User: The target is a chemoreceptor zinc-binding domain-containing protein from Pseudomonadota, possibly just one domain of it.

Target sequence: MNKADLLRVTRKAKSSHIRWRAYAQALVAGLDVPVDNAPVSHLSCGFGKWYYGEGARHLGHLDVYRNIETPHEILHDIYGCIHALIDDGKTEAATPMLEQLIGVSRTLLDAIQLLDREVMAMPDRHFPDHAAIHAGHMAEIPAGSSGFRALQAKAR

Starting nanobody (VHH): EVQLQASGGGFVQPGGSLRLSCAASGSTFNILLIGWFRQAPGKEREFVSAISTTTSGKSYYADSVKGRFTISRDNSKNTVYLQMNSLRAEDTATYYCAPGGYPFDGTKYDYWGQGTQVTVSS

Where is the site?

Reply: It is a mostly helical surface that includes target T70, I74, D77, M97, Q100 and T107. Numbering runs sequentially along each chain, with no antibody scheme. All structures here are computed, and every effect on binding is a prediction drawn from them.

User: The starting nanobody has no reliable pose, so its contacts are unknown. Does mutating it with L33→I + K108→Y reduce binding?

Reply: Yes, predicted binding falls. This design cannot be placed reliably either, so contacts offer no explanation. The start remains the incumbent, the best design so far.

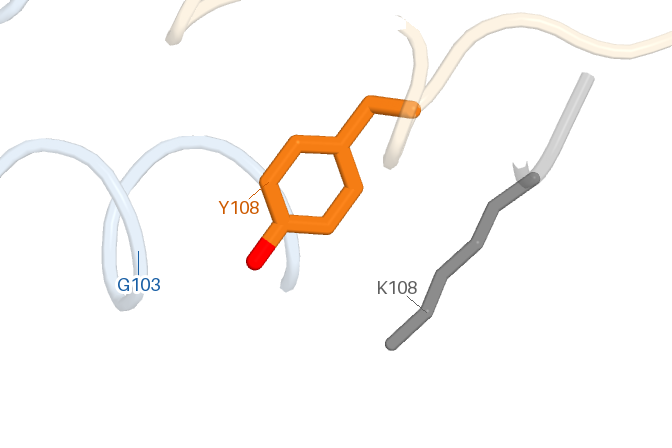
K108→Y near target G103, with the old binder laid onto the new pose; close-ups show old side chains gray, new ones orange and target residues blue. Here and below, any dashes link polar atoms that lie close in one sampled model; the text goes by what most predictions agree on, which may be fewer bonds.

User: Imagine L32→G + Y102→I instead, in CDR1 and CDR3, again with no known contacts. How would affinity compare?

Reply: Predicted affinity is higher, and this becomes the incumbent. A credible pose appears, with binder G32 grazing target M97 and Q100, and binder I102 grazing target G103 and T107. Glycine may let CDR1 approach more closely, but neither mutation is isolated.

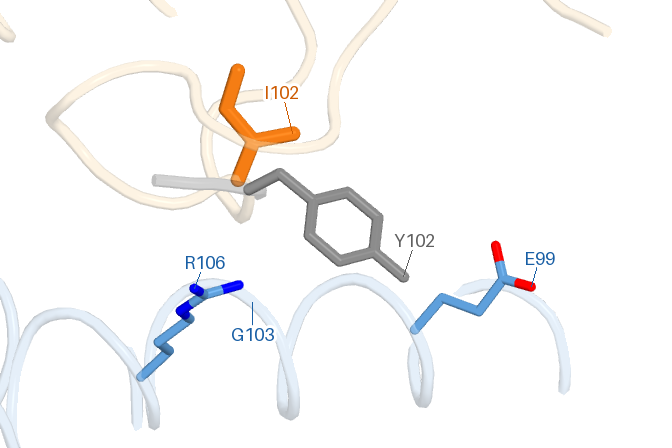
Y102→I with target E99, G103 and R106.

User: Is I31→V + K58→Y + G100→L + P103→L expected to increase affinity? Binder I31 makes a backbone hydrogen bond to target Q100, which binder G100 brushes. Binder K58 and P103 rest on target R156 and G103, respectively.

Reply: No, a large decrease is expected, and the pose becomes uncertain. Leucine might crowd the space around the binder's glycine, though any of these mutations could be responsible.

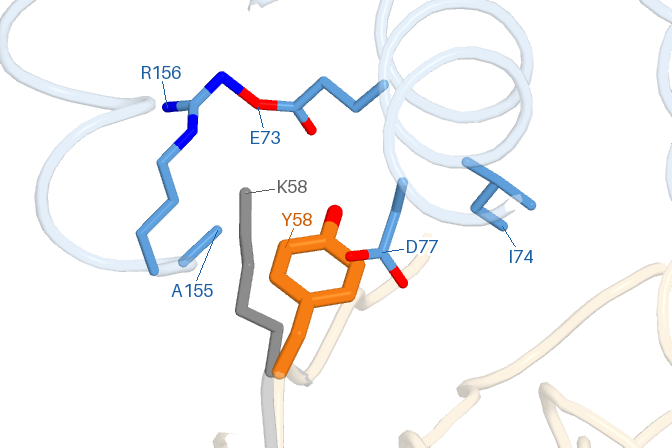
K58→Y laid onto the earlier pose, with target E73, I74, D77, A155 and R156.

User: Does T54→N + K58→R + G101→Q + I102→Y reduce binding? In CDR2, T54 skims target C81 and K58 lies against target R156. In CDR3, G101 has backbone hydrogen bonds with target Q100 and V104, and I102 grazes target G103 and T107.

Reply: No, predicted binding increases, and all these mutations carry forward. The pose shifts: binder N54 and S52 hydrogen-bond to target D77, while binder R58 forms a salt bridge with it and packs against target E73. Framework Y60 hydrogen-bonds to that glutamate. Binder Q101 has no lasting contact, but the restored Y102 covers target T70, P71, I74 and T107. Donors facing acids and a ring covering nonpolar atoms plausibly share the credit.

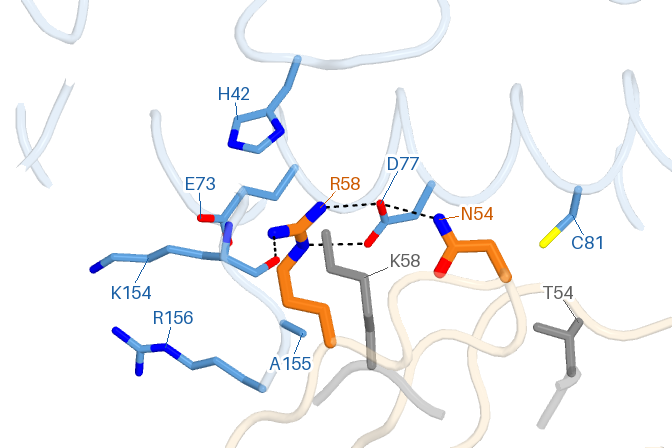
K58→R + T54→N with target residues including H42, E73, D77 and C81.

User: Imagine the incumbent with only F29→M. This CDR1 phenylalanine lightly touches target L85, A93 and M97. How would affinity compare?

Reply: It is predicted to be higher, so M29 stays. The methionine makes no persistent contact with the target, leaving the gain unexplained by contacts.

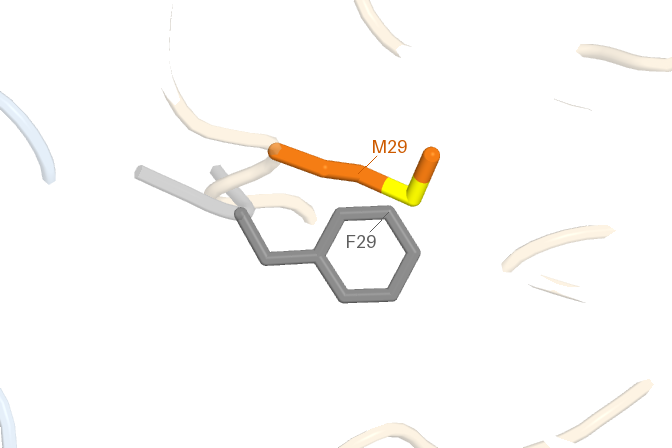
F29→M, with no target residue close enough to draw.

User: Is Y102→L expected to increase affinity? The tyrosine packs against target T70, P71, I74 and T107, with a backbone hydrogen bond to T107.

Reply: No, a large decrease is expected. Leucine keeps that bond and reaches target V104, but loses target T70. The pose moves, and binder F104 leaves target I74. A broad ring probably fills this surface better than a branched side chain.

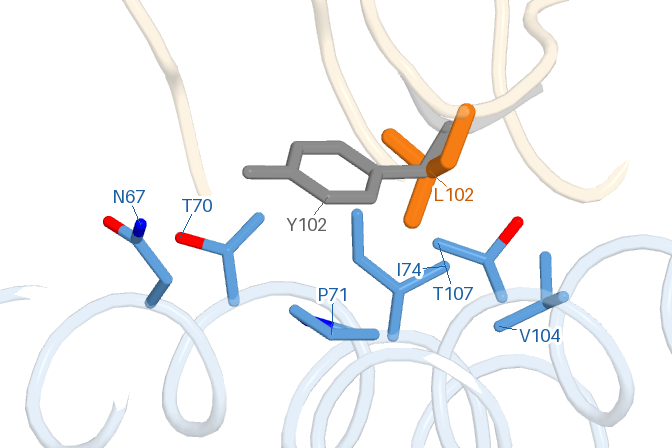
Y102→L with target N67, T70, P71, I74, V104 and T107.

User: Does S56→G + F104→Y reduce binding? Binder S56 just reaches target D77, and binder F104 sits against target T70 and I74.

Reply: Yes, predicted binding drops sharply, with no dependable pose. The added hydroxyl may suit that nonpolar contact poorly, or glycine may loosen CDR2.

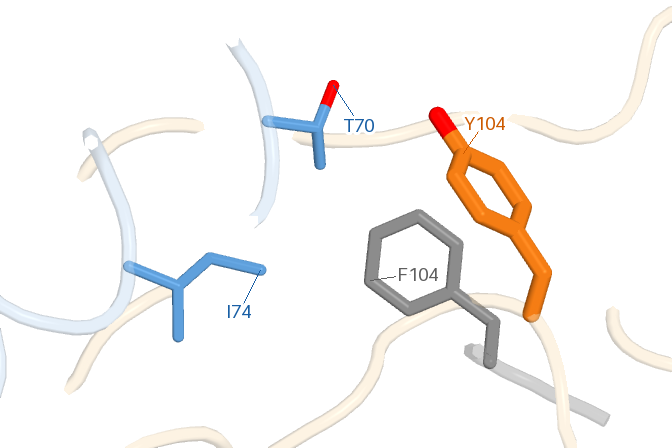
F104→Y laid onto the earlier pose, with target T70 and I74.

User: Imagine Y102→I alone, replacing the ring that spans target T70, P71, I74 and T107. How would affinity compare?

Reply: Predicted affinity is much lower. In a shifted pose, isoleucine keeps target I74 and the backbone bond to T107 but misses T70 and P71. As with leucine, lost coverage is the likely cause. I102 belongs to an earlier improvement, but there it comes with L32→G and different neighbours.

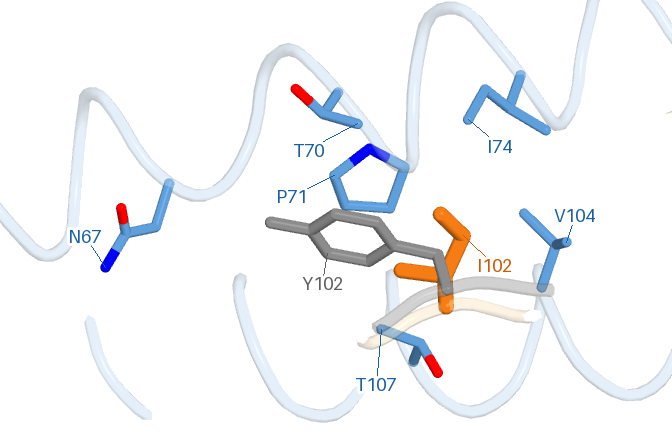
Y102→I with target N67, T70, P71, I74, V104 and T107.

User: Is N30→I + I31→Y expected to increase affinity? In CDR1, N30 packs against target A93, and I31 brushes target M97 and Q100.

Reply: Yes, an increase is expected, making this the incumbent. Binder I30 contacts target A93 and P96 and forms a backbone-to-backbone hydrogen bond with M97. Binder Y31 lies against target P96 and Q100. Together they seem to cover this largely nonpolar patch better.

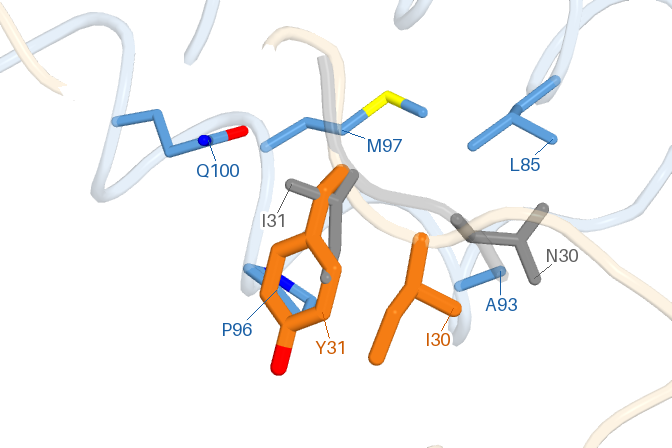
N30→I + I31→Y with target L85, A93, P96, M97 and Q100.

User: Does T28→S + Y31→S + N54→Y + R58→K reduce binding? Binder T28 skims target L85, K90 and A93, and binder Y31 rests on target P96 and Q100. Binder N54 and R58 both engage target D77, with R58 also against E73.

Reply: Yes, a large loss is predicted. Binder S28 has no stable contact, S31 hydrogen-bonds to the backbone of target A93, Y54 moves to target A84, and K58 pairs with target E73. The pose shifts and binder I30 loses its contacts. Giving up both CDR1 packing and those bonds to target D77 probably outweighs the replacements.

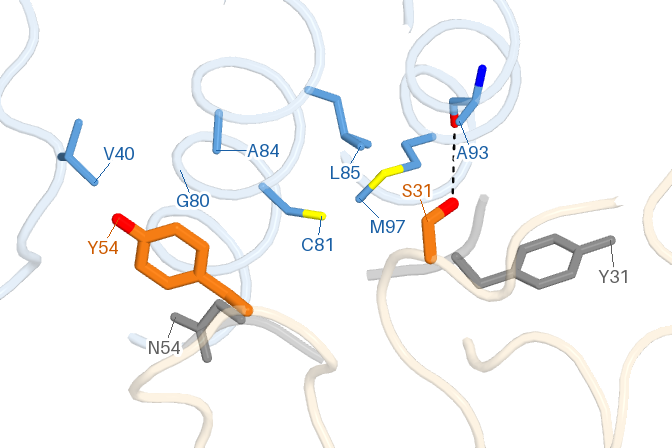
N54→Y + Y31→S with target residues including C81, A84, A93 and M97.

User: Imagine T28→E + Y102→N. The threonine grazes target L85, K90 and A93, and the tyrosine covers the patch around target P71. How would affinity compare?

Reply: It is predicted to be far lower, with no trustworthy pose. Losing the ring fits the earlier results, though the glutamate may contribute.

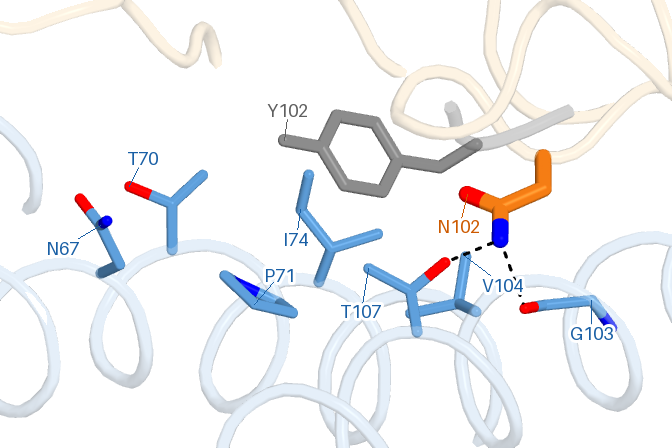
Y102→N with target residues including T70, P71, I74 and T107.

User: Is P99→Q expected to increase affinity? This CDR3 proline makes only slight contact with target Q100.

Reply: No, a steep decrease is expected, and the model finds no reliable pose. So slight a contact hardly explains that; proline's rigidity may hold the loop in shape.

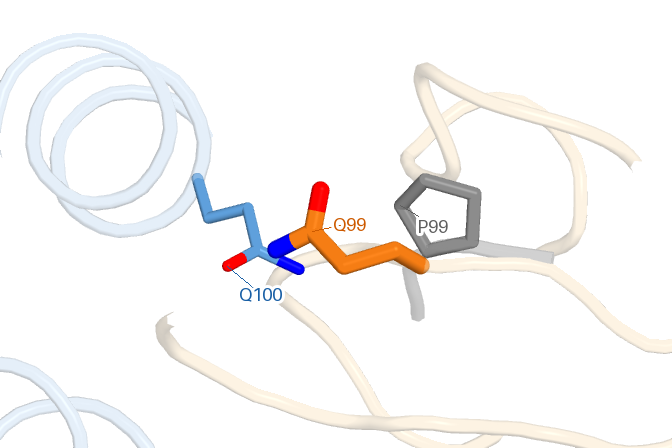
P99→Q laid onto the earlier pose, with target Q100.

User: Does Y102→G + F104→Q reduce binding? Both rings press against target T70 and I74, and the tyrosine also against P71 and T107.

Reply: Yes, greatly, according to the prediction, and no pose is convincing. Glycine and glutamine presumably cannot replace the nonpolar surface of the rings.

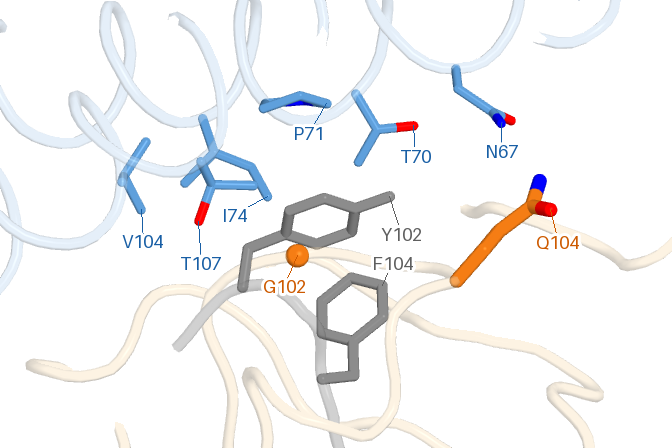
Y102→G + F104→Q with target residues including T70, P71, I74 and T107.

User: Imagine S52→L + N54→Y + Y102→L + F104→K. Binder S52 and N54 hydrogen-bond to target D77, while binder Y102 and F104 share target T70 and I74. How would affinity compare?

Reply: Modelled affinity is much lower. The pose changes, with binder L52 against target D77, I78 and C81, and binder Y54 against target A84 and L85, hydrogen-bonding to D88. Binder L102 packs only against target V104, while binder K104 and I30 lose their hold. Y102→L is costly alone, so the other mutations' shares are unclear.

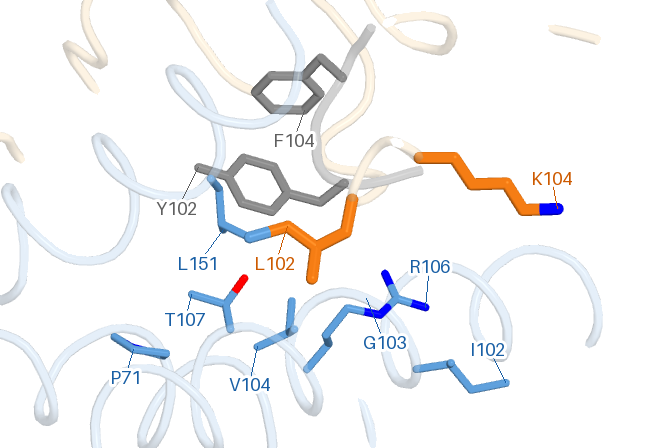
Y102→L + F104→K with target residues including P71, V104, R106 and T107.

User: Is I30→N + Y31→A + L33→I + P103→F expected to increase affinity? Binder I30 and Y31 flank target P96. Binder L33 packs against target I74 and bonds through its backbone to target Q100, and binder P103 brushes target T107.

Reply: No, a large decrease is expected, without a dependable pose. Stripping CDR1's packing is a plausible cause, but so is reshaping CDR3.

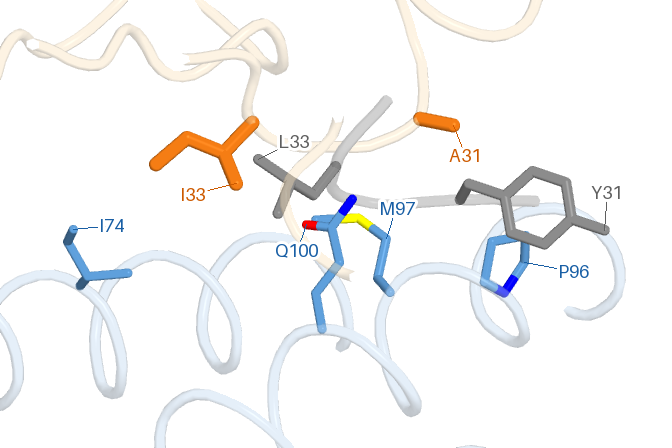
L33→I + Y31→A with target I74, P96, M97 and Q100.

User: Does T53→S reduce binding? This CDR2 threonine only skims target C81.

Reply: Yes, predicted binding falls. Serine settles against target D77 and the pose shifts. Binder M29 replaces I30 at target P96, binder I30 loses its backbone bond with target M97, and binder L33 leaves target I74. Threonine's methyl group may help position the neighbouring loop.

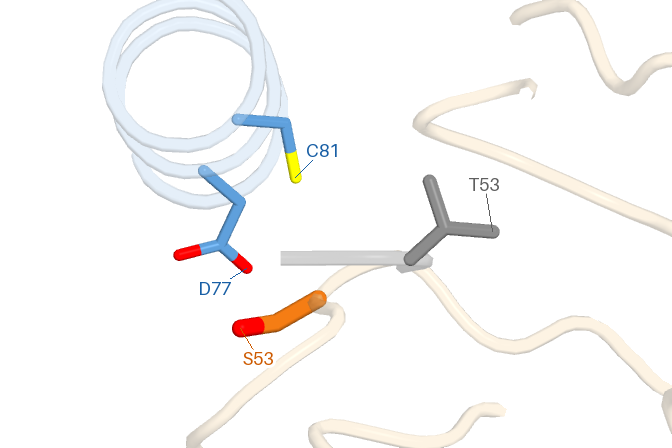
T53→S with target D77 and C81, the old binder laid onto the new pose.

User: Imagine R58→T + Y102→A. The arginine lies against target E73 and salt-bridges target D77, and the tyrosine spans target T70, P71, I74 and T107. How would affinity compare?

Reply: Predicted affinity is far lower, and the pose is unresolved. The design gives up both a charge and a ring, and either could matter.

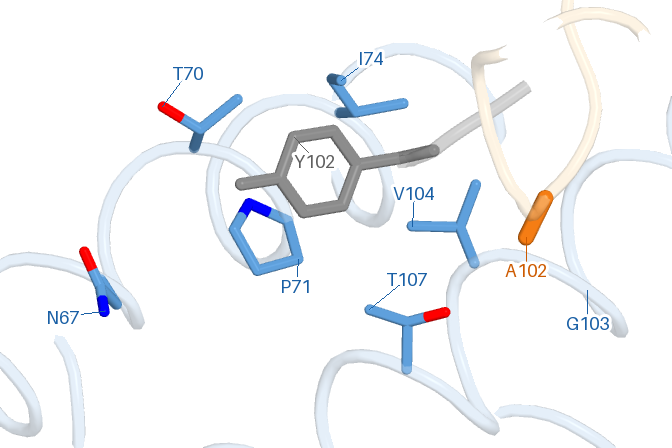
Y102→A laid onto the earlier pose, with target residues including T70, P71, I74 and T107.

User: Is I30→N + R58→K expected to increase affinity? Binder I30 contacts target A93, P96 and M97, and binder R58 contacts target E73 and D77.

Reply: No, a decrease is expected. Binder N30 retains only target A93. Binder K58 salt-bridges target E73 instead of D77, and binder N54 switches its hydrogen bond to that aspartate's backbone. Thinner packing, a rearranged polar network or both could account for it.

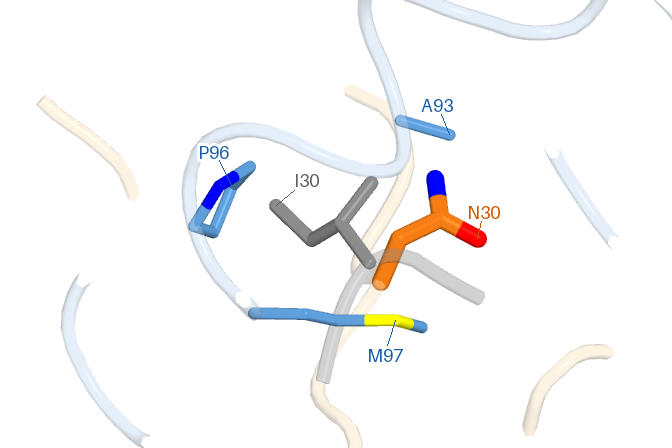
I30→N with target A93, P96 and M97.

User: Which design is best overall?

Reply: The incumbent, which differs from the start by F29→M + N30→I + I31→Y + L32→G + T54→N + K58→R + G101→Q. It has a confidently modelled interface and is predicted to bind far better than the start.

Final sequence: EVQLQASGGGFVQPGGSLRLSCAASGSTMIYGLIGWFRQAPGKEREFVSAISTNTSGRSYYADSVKGRFTISRDNSKNTVYLQMNSLRAEDTATYYCAPGQYPFDGTKYDYWGQGTQVTVSS

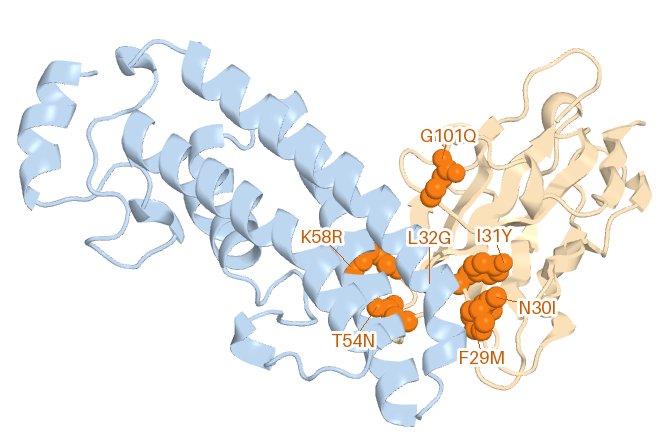
The whole final complex, with the target pale blue, the binder pale orange and side chains that differ from the start as orange spheres.

User: What does this target want from a binder?

Reply: The predictions favor aromatic cover over target T70, P71, I74 and T107. Binder Y102 has the clearest support, joined by F104 and framework Y60. At target E73 and D77, they favor hydrogen-bond donors and a positive charge, supplied by binder S52, N54, R58 and Y60. Around target A93 and P96, they favor bulky hydrophobic or aromatic side chains such as binder I30 and Y31. Target Q100 bonds to the backbone of binder G32, L33 and G100. Most of these preferences rest on combined mutations, so individual shares are uncertain.

The predictions argue against smaller, nonaromatic side chains at binder position 102, against stripping CDR1's packing, and against trading away the polar contacts with target D77. They also favor keeping binder P99 and T53 and choosing methionine over phenylalanine at position 29, even though these residues have little direct contact with the target.